# Side-chain swaps in a nanobody against acyl-carrier protein

The target is an acyl-carrier protein from Bacillaceae.

Target sequence: MAVVIKEAIFTIFAEVLELEENEITFDFSKEEHSEWDSVNSLRLFTNIEEELDVRLDMNAFMNAATIREVVALVEAQQA

Starting nanobody sequence: EVQLVESGGGLVQAGGSLRLSCVASGITISDHWLAWYRQPPGNERDWVATIRDDGTWYADSVKGRFTVSRDNAKNTLYLQMNSLEPEDTATYYCWDVTVNIWGQGTLVTVSS

Modelled complex:
């Protein structure tokens, strides 16, 4: 796949959280965005694993606080 | 009609145990991603546990005390809760993540 991981994750976040892609940045955080709650965290997890064909550490993902951290988790699995 | 129905909640003393059940009808859950969530009074729903075909996972606050399992013959998801603490007081929900269906919840109250 030629798609940049960051861009794919941003698209998934926008779709799951029902936001525009221009509202999604690396610094997008759970603390400042109530849309990223515990239920949506699991939805994001499942969509990211399926669309990017990766296997993530569920506890690490559920504890991630920013999209930057999510991108790092995904990049670590694609090594 | 597709339904998930939770049961097994109730009042229990701290240190006690309960087993929650989530019975599915209208769908087969045997290979689905299933989760338990809980909603403490006045708070949002929080992740408790997940089960899928390759494993089980638990929130740090319940790890070692709670066990998620399923019985495919009964089309039922379970949550065994041991060493209960007052902080475990919540309405517990089962969620079939694969088809995005929630149960109605079962109340667990842990008294000190």

Nothing here is measured in an experiment: all structures and binding effects are computational predictions.

## G55S

As modelled, G55S is a gain for binding over the starting design. Neither glycine nor serine at this CDR2 position holds a lasting contact with the target, so the differences lie elsewhere. Binder Trp33 gains a hydrogen bond to target Glu50, binder Tyr37 settles against target Leu42, and the backbone of binder Arg45 bonds to target Ser38, while that of binder Trp47 lets go of it. Binder Arg52 loses its salt bridge to target Glu49 but also escapes the like charge of target Arg55.

Serine may act indirectly, by limiting the flexibility that glycine gives the loop. This variant becomes the reference, the best design so far, on which the next swap is made.

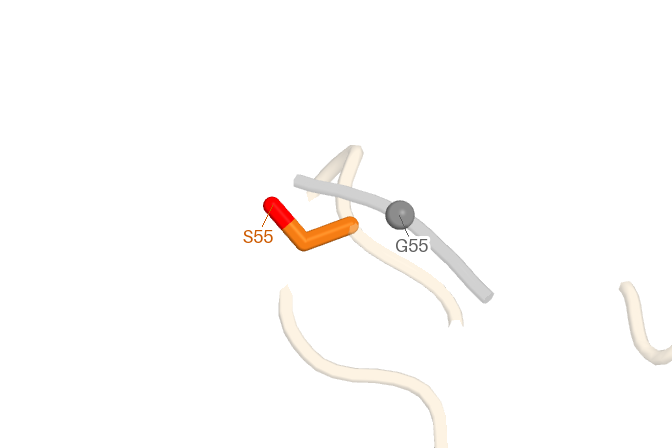
G55S, with the old side chain in gray and the new in orange; target residues are blue in close-ups, but none is near enough to appear here. Dashes in these pictures mark polar contacts in a single prediction; the text goes by what most predictions agree on, which may be fewer bonds.

## W57Q

Following W57Q, the complex is predicted to be more stable. Trp57, in the binder's CDR2, rests against target Met58. Glutamine keeps that contact and adds hydrogen bonds to the backbone of target Leu56 and Met58. Nearby, binder Asp60 meets target Asn59 and forms a backbone hydrogen bond with it, while binder Thr50 leaves target Met58.

Target Leu56 lies in a loop, where backbone groups are often free to take a partner, which probably favors a flexible amide over a bulky ring. The swap is carried forward.

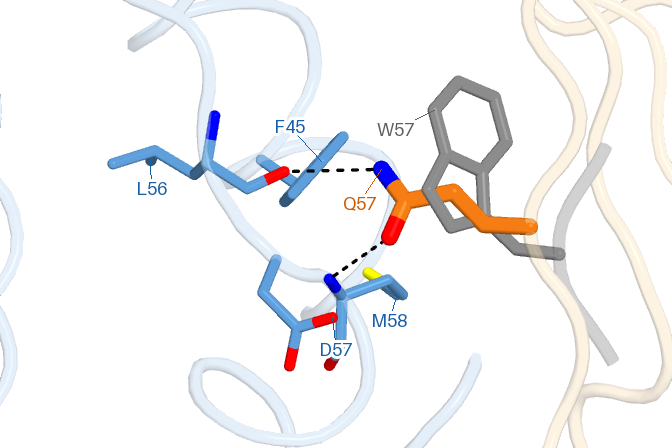
W57Q with target Phe45, Leu56, Asp57 and Met58.

## T50V

The prediction flags T50V as an affinity gain. Thr50, in the binder's CDR2, only grazes target Leu42, whereas valine sits firmly against it. Binder Asp46 also gains a hydrogen bond to target Ser38, and binder Trp47 comes into contact with target Asn59.

Valine has nearly the shape of threonine, with a methyl in place of the hydroxyl, and so is plausibly a better neighbor for a nonpolar leucine. T50V joins G55S+W57Q in the reference.

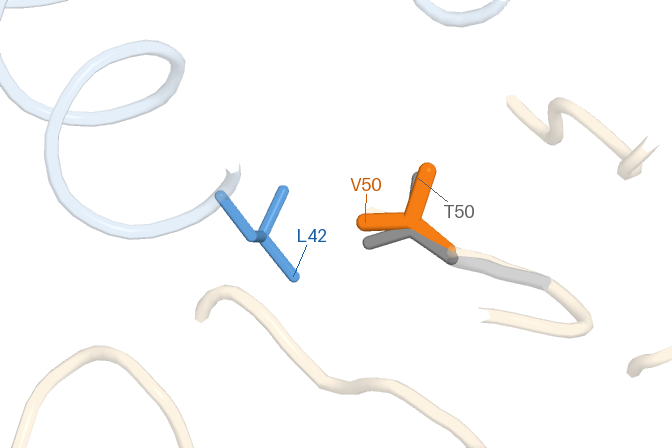
T50V beside target Leu42.

## Y58S

Y58S, compared with the reference, is predicted to preserve affinity for the target. This CDR2 residue hydrogen-bonds to target Asn59 through its backbone, and serine does so just as tyrosine does. The aromatic ring appears to add little to the interface. With nothing gained, the reference keeps Tyr58.

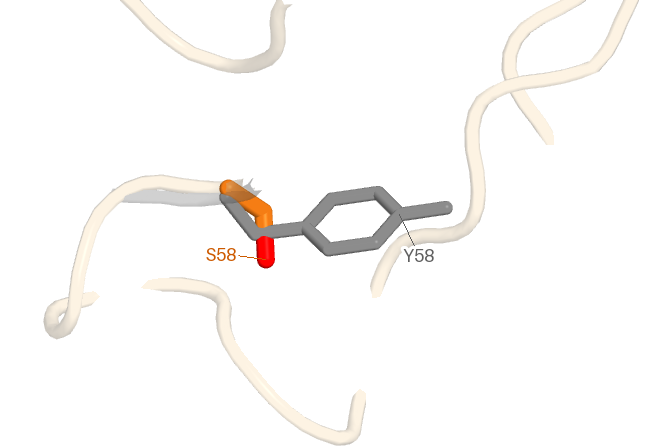
Y58S, with no target residue close enough to be drawn.

## A35Y

In the models, A35Y is a large loss for binding. Ala35, in the binder's CDR1, scarcely reaches target Leu42. Tyrosine presses against target Leu42 and Met58 and hydrogen-bonds to target Thr46. New contacts also appear elsewhere, including a salt bridge from binder Arg52 to target Glu49.

The cost shows at target Ser38, which loses its packing with binder Tyr37 and its hydrogen bonds with binder Asp46 and Trp47. The large ring probably does not fit without displacing its neighbors, so added contacts need not mean a better interface. Ala35 stays.

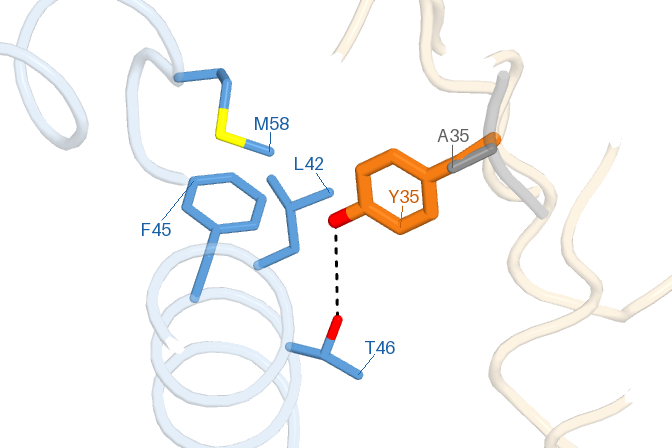
A35Y among target Leu42, Phe45, Thr46 and Met58.

## R52I

After R52I, the modelled complex is less stable. In the reference, Arg52 of CDR2 forms a salt bridge with target Glu50. Isoleucine gives this up and lies against target Phe45 and Thr46. Meanwhile, binder Trp33 loses its packing with target Phe45 and Glu49 and its hydrogen bond to Glu50.

One reading is that the branched, nonpolar side chain competes for the surface that Trp33 already occupies. The swap is dropped.

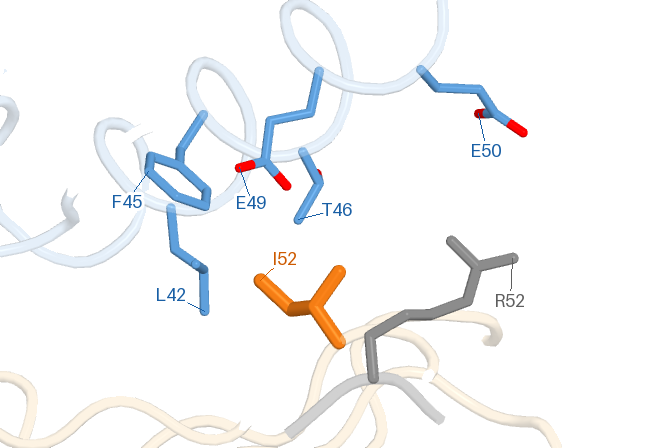
R52I with target Leu42, Phe45, Thr46, Glu49 and Glu50.

## V97N

V97N is flagged for a large predicted loss of affinity. Val97, in the binder's CDR3, makes a nonpolar contact with target Leu42, which asparagine trades for a hydrogen bond to target Thr46. Binder Arg52 gains a salt bridge to target Glu49, and binder Trp47 loses its backbone hydrogen bond to target Ser38.

An amide must shed water to enter an interface, and its new bond seems a poor return for the lost packing on Leu42. The reference keeps Val97.

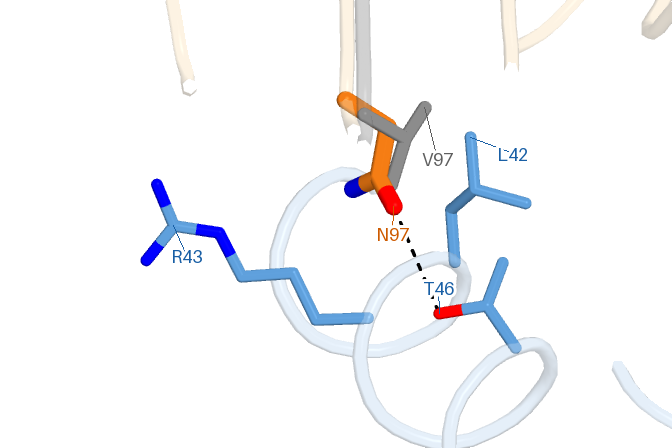
V97N near target Leu42, Arg43 and Thr46.

## R52K

Relative to the reference, R52K is expected to leave affinity about the same. Lysine keeps both the positive charge at this CDR2 position and the salt bridge to target Glu50, and no other contact changes. The particular shape of arginine's guanidinium group therefore seems unnecessary. Lysine offers no advantage either, so Arg52 stays.

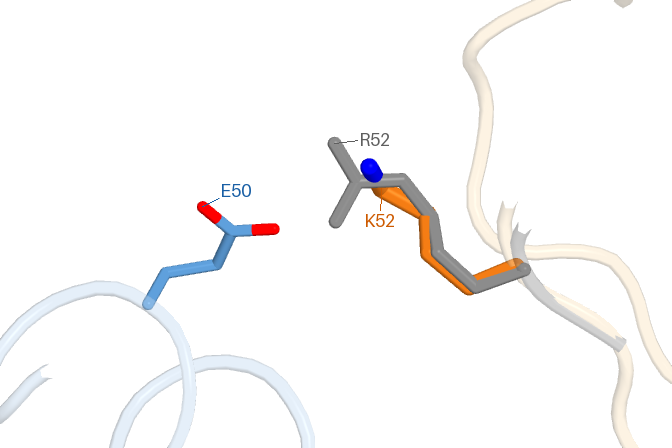
R52K beside target Glu50.

## Y58N

As computed, Y58N is a non-event for binding. Asparagine retains the hydrogen bond from the binder's backbone to target Asn59. Tyrosine, serine and asparagine all fare alike here, which suggests that this position contributes through its main chain. The reference is unchanged.

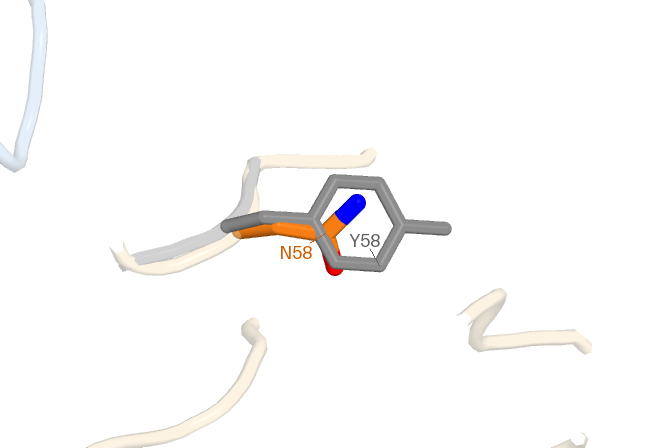
Y58N, with no target residue within drawing range.

## S55V

With S55V, the complex is predicted to be about equally stable. Binder Ser55 only brushes target Arg55, and valine has no persistent target contact. Since the hydroxyl can go without penalty, the earlier benefit of serine probably comes from replacing glycine and not from a specific polar interaction. Ser55 is retained.

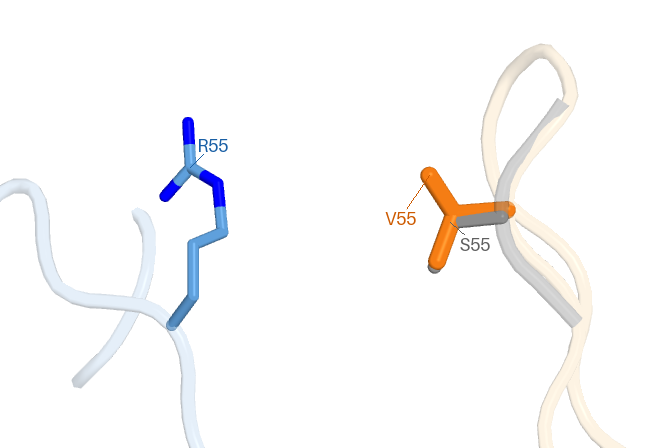
S55V near target Arg55.

## R52H

R52H registers as a predicted no-op for affinity. The salt bridge from binder Arg52 to target Glu50 disappears, and histidine makes only marginal contact with that residue.

The bridge thus looks dispensable, and its loss alone is unlikely to explain R52I. Histidine and lysine both leave the contacts of binder Trp33 intact, while isoleucine disrupts them, which may be the difference that matters. The reference keeps Arg52.

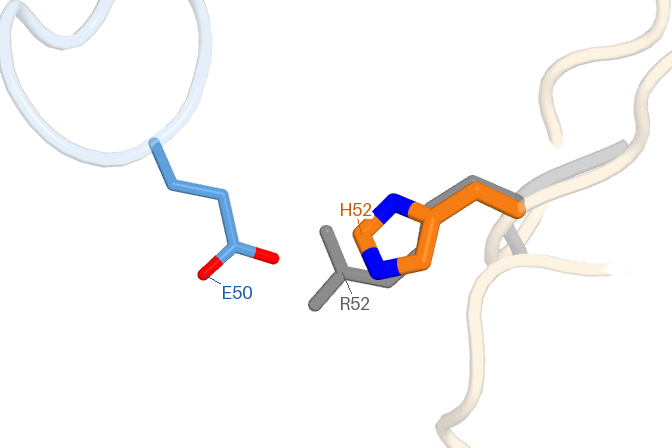
R52H beside target Glu50.

## A59S

A59S is predicted to maintain the affinity of the reference. Binder Ala59, in CDR2, sits at the edge of contact with target Asn59, and serine gets no more involved. The added hydroxyl finds no steady partner on the target, consistent with a peripheral position that accepts either small residue. The swap is not carried forward.

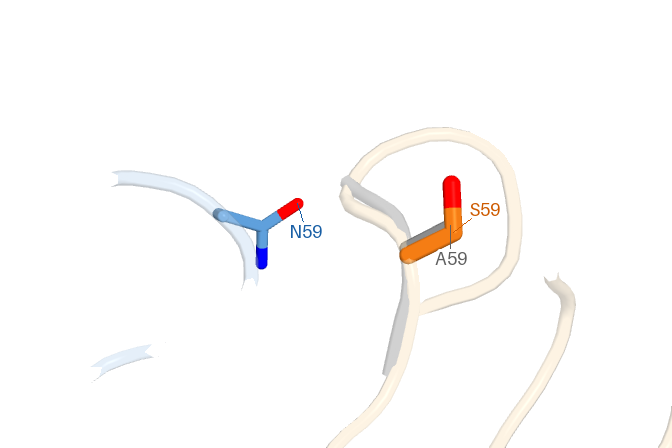
Binder swap A59S near target Asn59.

## W33L

By the prediction, W33L is a loss for binding. Trp33, in the binder's CDR1, spreads across target Phe45, Thr46 and Glu49 and hydrogen-bonds to Glu50. Leucine keeps Phe45 and Thr46 and reaches target Leu42, but engages neither glutamate.

The binder also shifts on the target. Its Tyr37 gains hydrogen bonds to target Ser38 and the Val39 backbone, and its Val50 meets target Met58. However, binder Asp46 and Trp47 lose their bonds to Ser38, and Trp47 comes away from Met58. Tryptophan's broad ring and hydrogen-bond donor likely suit this partly nonpolar, partly acidic helix face better than leucine can. Trp33 stays.

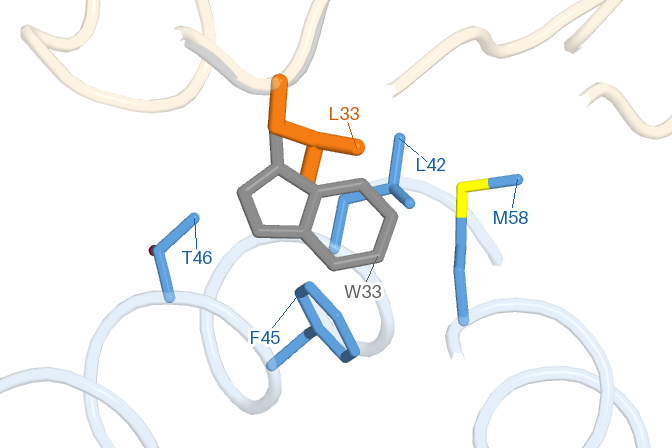
W33L, with the old binder laid onto the new pose, alongside target Leu42, Phe45, Thr46 and Met58.

## Q57V

Following Q57V, the computed complex is far less stable. Valine still touches target Met58, but its side chain cannot make glutamine's hydrogen bonds to the backbone of target Leu56 and Met58. Binder Asp60 loses its backbone bond to target Asn59, binder Arg52 its bridge to target Glu50, and binder Trp33 its contact with target Glu49. Binder Val50 does gain a contact with Met58.

Tryptophan and valine both reach Met58 and both trail glutamine, which points to the bonds with the target backbone as this position's main contribution. The reference keeps Gln57.

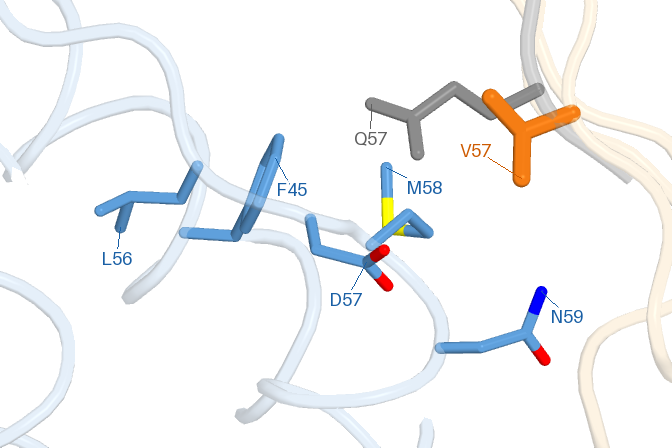
Q57V with target Phe45, Leu56, Asp57, Met58 and Asn59.

## W95L

The models flag W95L as a large affinity loss. Trp95, in the binder's CDR3, covers target Val39, Leu42 and Arg43, whereas leucine makes only glancing contact with Leu42. The backbone hydrogen bond from binder Trp47 to target Ser38 goes too. Being hydrophobic is apparently not enough here: the side chain also needs the size to span neighboring turns of the helix. Trp95 is retained.

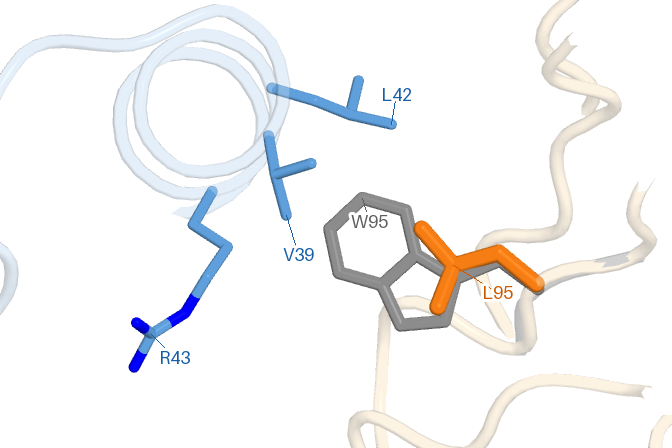
W95L with target Val39, Leu42 and Arg43.

## S55G

S55G, compared with the reference, is predicted to reduce affinity sharply. Restoring the starting glycine removes only a faint direct contact with target Arg55. However, binder Arg52 switches its salt bridge from target Glu50 to Glu49 and again lies near the positive charge of target Arg55, while binder Trp33 loses contact with Glu49.

This partly reverses the changes seen with G55S and supports the idea that glycine lets CDR2 adopt a less favorable arrangement. Ser55 stays.

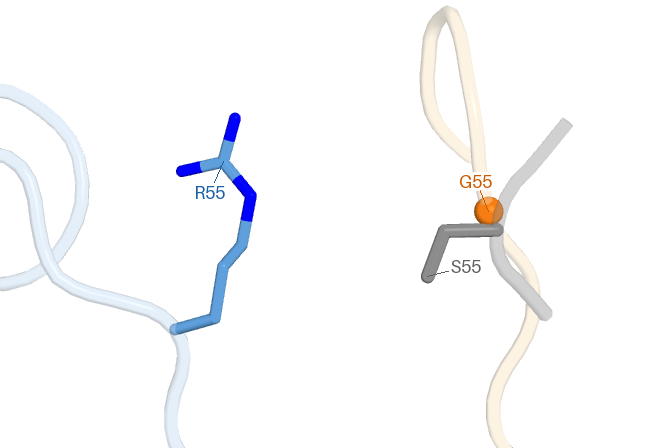
S55G near target Arg55.

## V97A

As modelled, V97A is a large loss for binding. Alanine is too short to keep the contact between binder Val97 and target Leu42, and no other contact changes. Asparagine and alanine differ in chemistry, yet both give up Leu42 and both fare much worse, so filling this space with nonpolar atoms appears important. The swap is dropped.

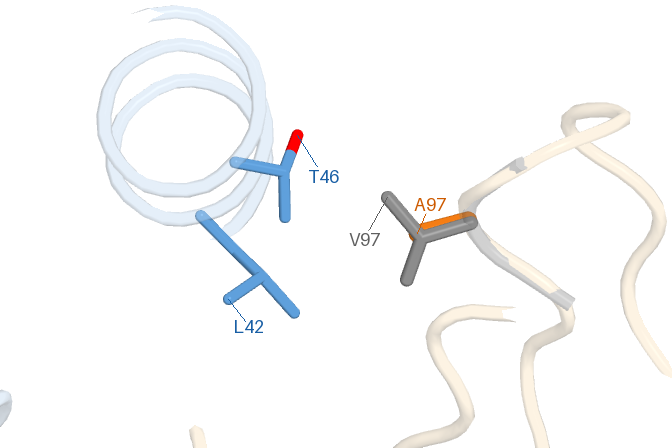
V97A with target Leu42 and Thr46.

## S55H

After S55H, the complex is expected to be about as stable as before. Histidine, like serine, only skims target Arg55. Serine, valine and histidine differ in size and polarity but perform alike at this CDR2 position, and only glycine falls behind. That pattern fits an effect on the binder's backbone. The reference keeps Ser55.

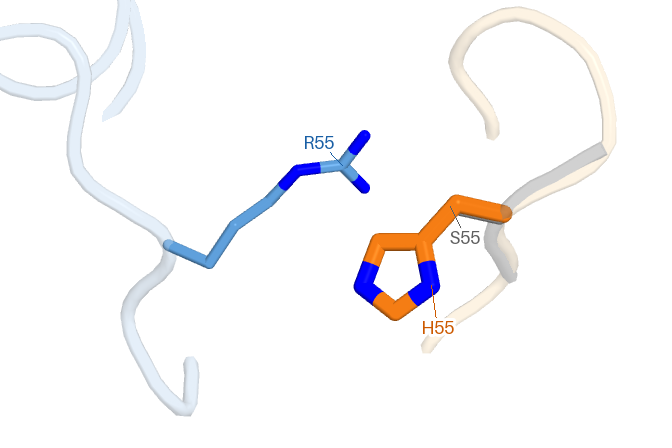
S55H near target Arg55.

## G55S+W57Q+T50V

The best design overall carries G55S+W57Q+T50V, all in CDR2. It is predicted to bind far better than the starting nanobody, and its interface is modelled with confidence.

Final nanobody sequence: EVQLVESGGGLVQAGGSLRLSCVASGITISDHWLAWYRQPPGNERDWVAVIRDDSTQYADSVKGRFTVSRDNAKNTLYLQMNSLEPEDTATYYCWDVTVNIWGQGTLVTVSS

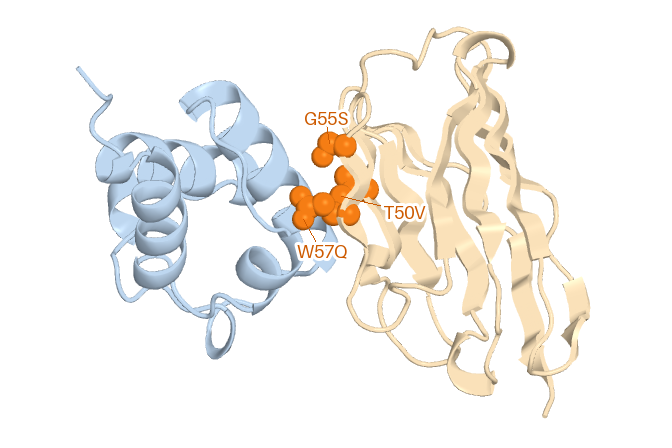
The whole final complex, with the target in pale blue, the binder in pale orange and the side chains that differ from the start as orange spheres.

## What this target wants from a binder

The predictions favor close nonpolar packing around target Leu42, with valines at binder positions 50 and 97 and a broad tryptophan at 95 that also covers target Val39 and Arg43. Further along the helix, they favor binder Trp33, which lies over target Phe45 and Thr46 and bonds to Glu50. At binder position 57 they favor glutamine, whose amide can pair with the backbone of target Leu56 and Met58.

Framework residues complete the modelled interface. Binder Tyr37, Asp46 and Trp47 hold target Ser38, and Trp47 also lies against target Met58, Asn59 and Met62. Binder Asp60 engages target Asn59, and binder Trp102 meets target Val39. No variant swaps these residues, so their individual importance is untested.

There is latitude at binder position 58, which bonds through its backbone, and at 59, which takes alanine or serine. Position 52 accepts arginine, lysine or histidine, and 55 accepts serine, valine or histidine. In the binder, the predictions disfavor glycine at 55, a bulky tyrosine at 35, isoleucine at 52, valine or tryptophan at 57, leucine in place of Trp33 or Trp95, and a shorter or polar side chain at 97.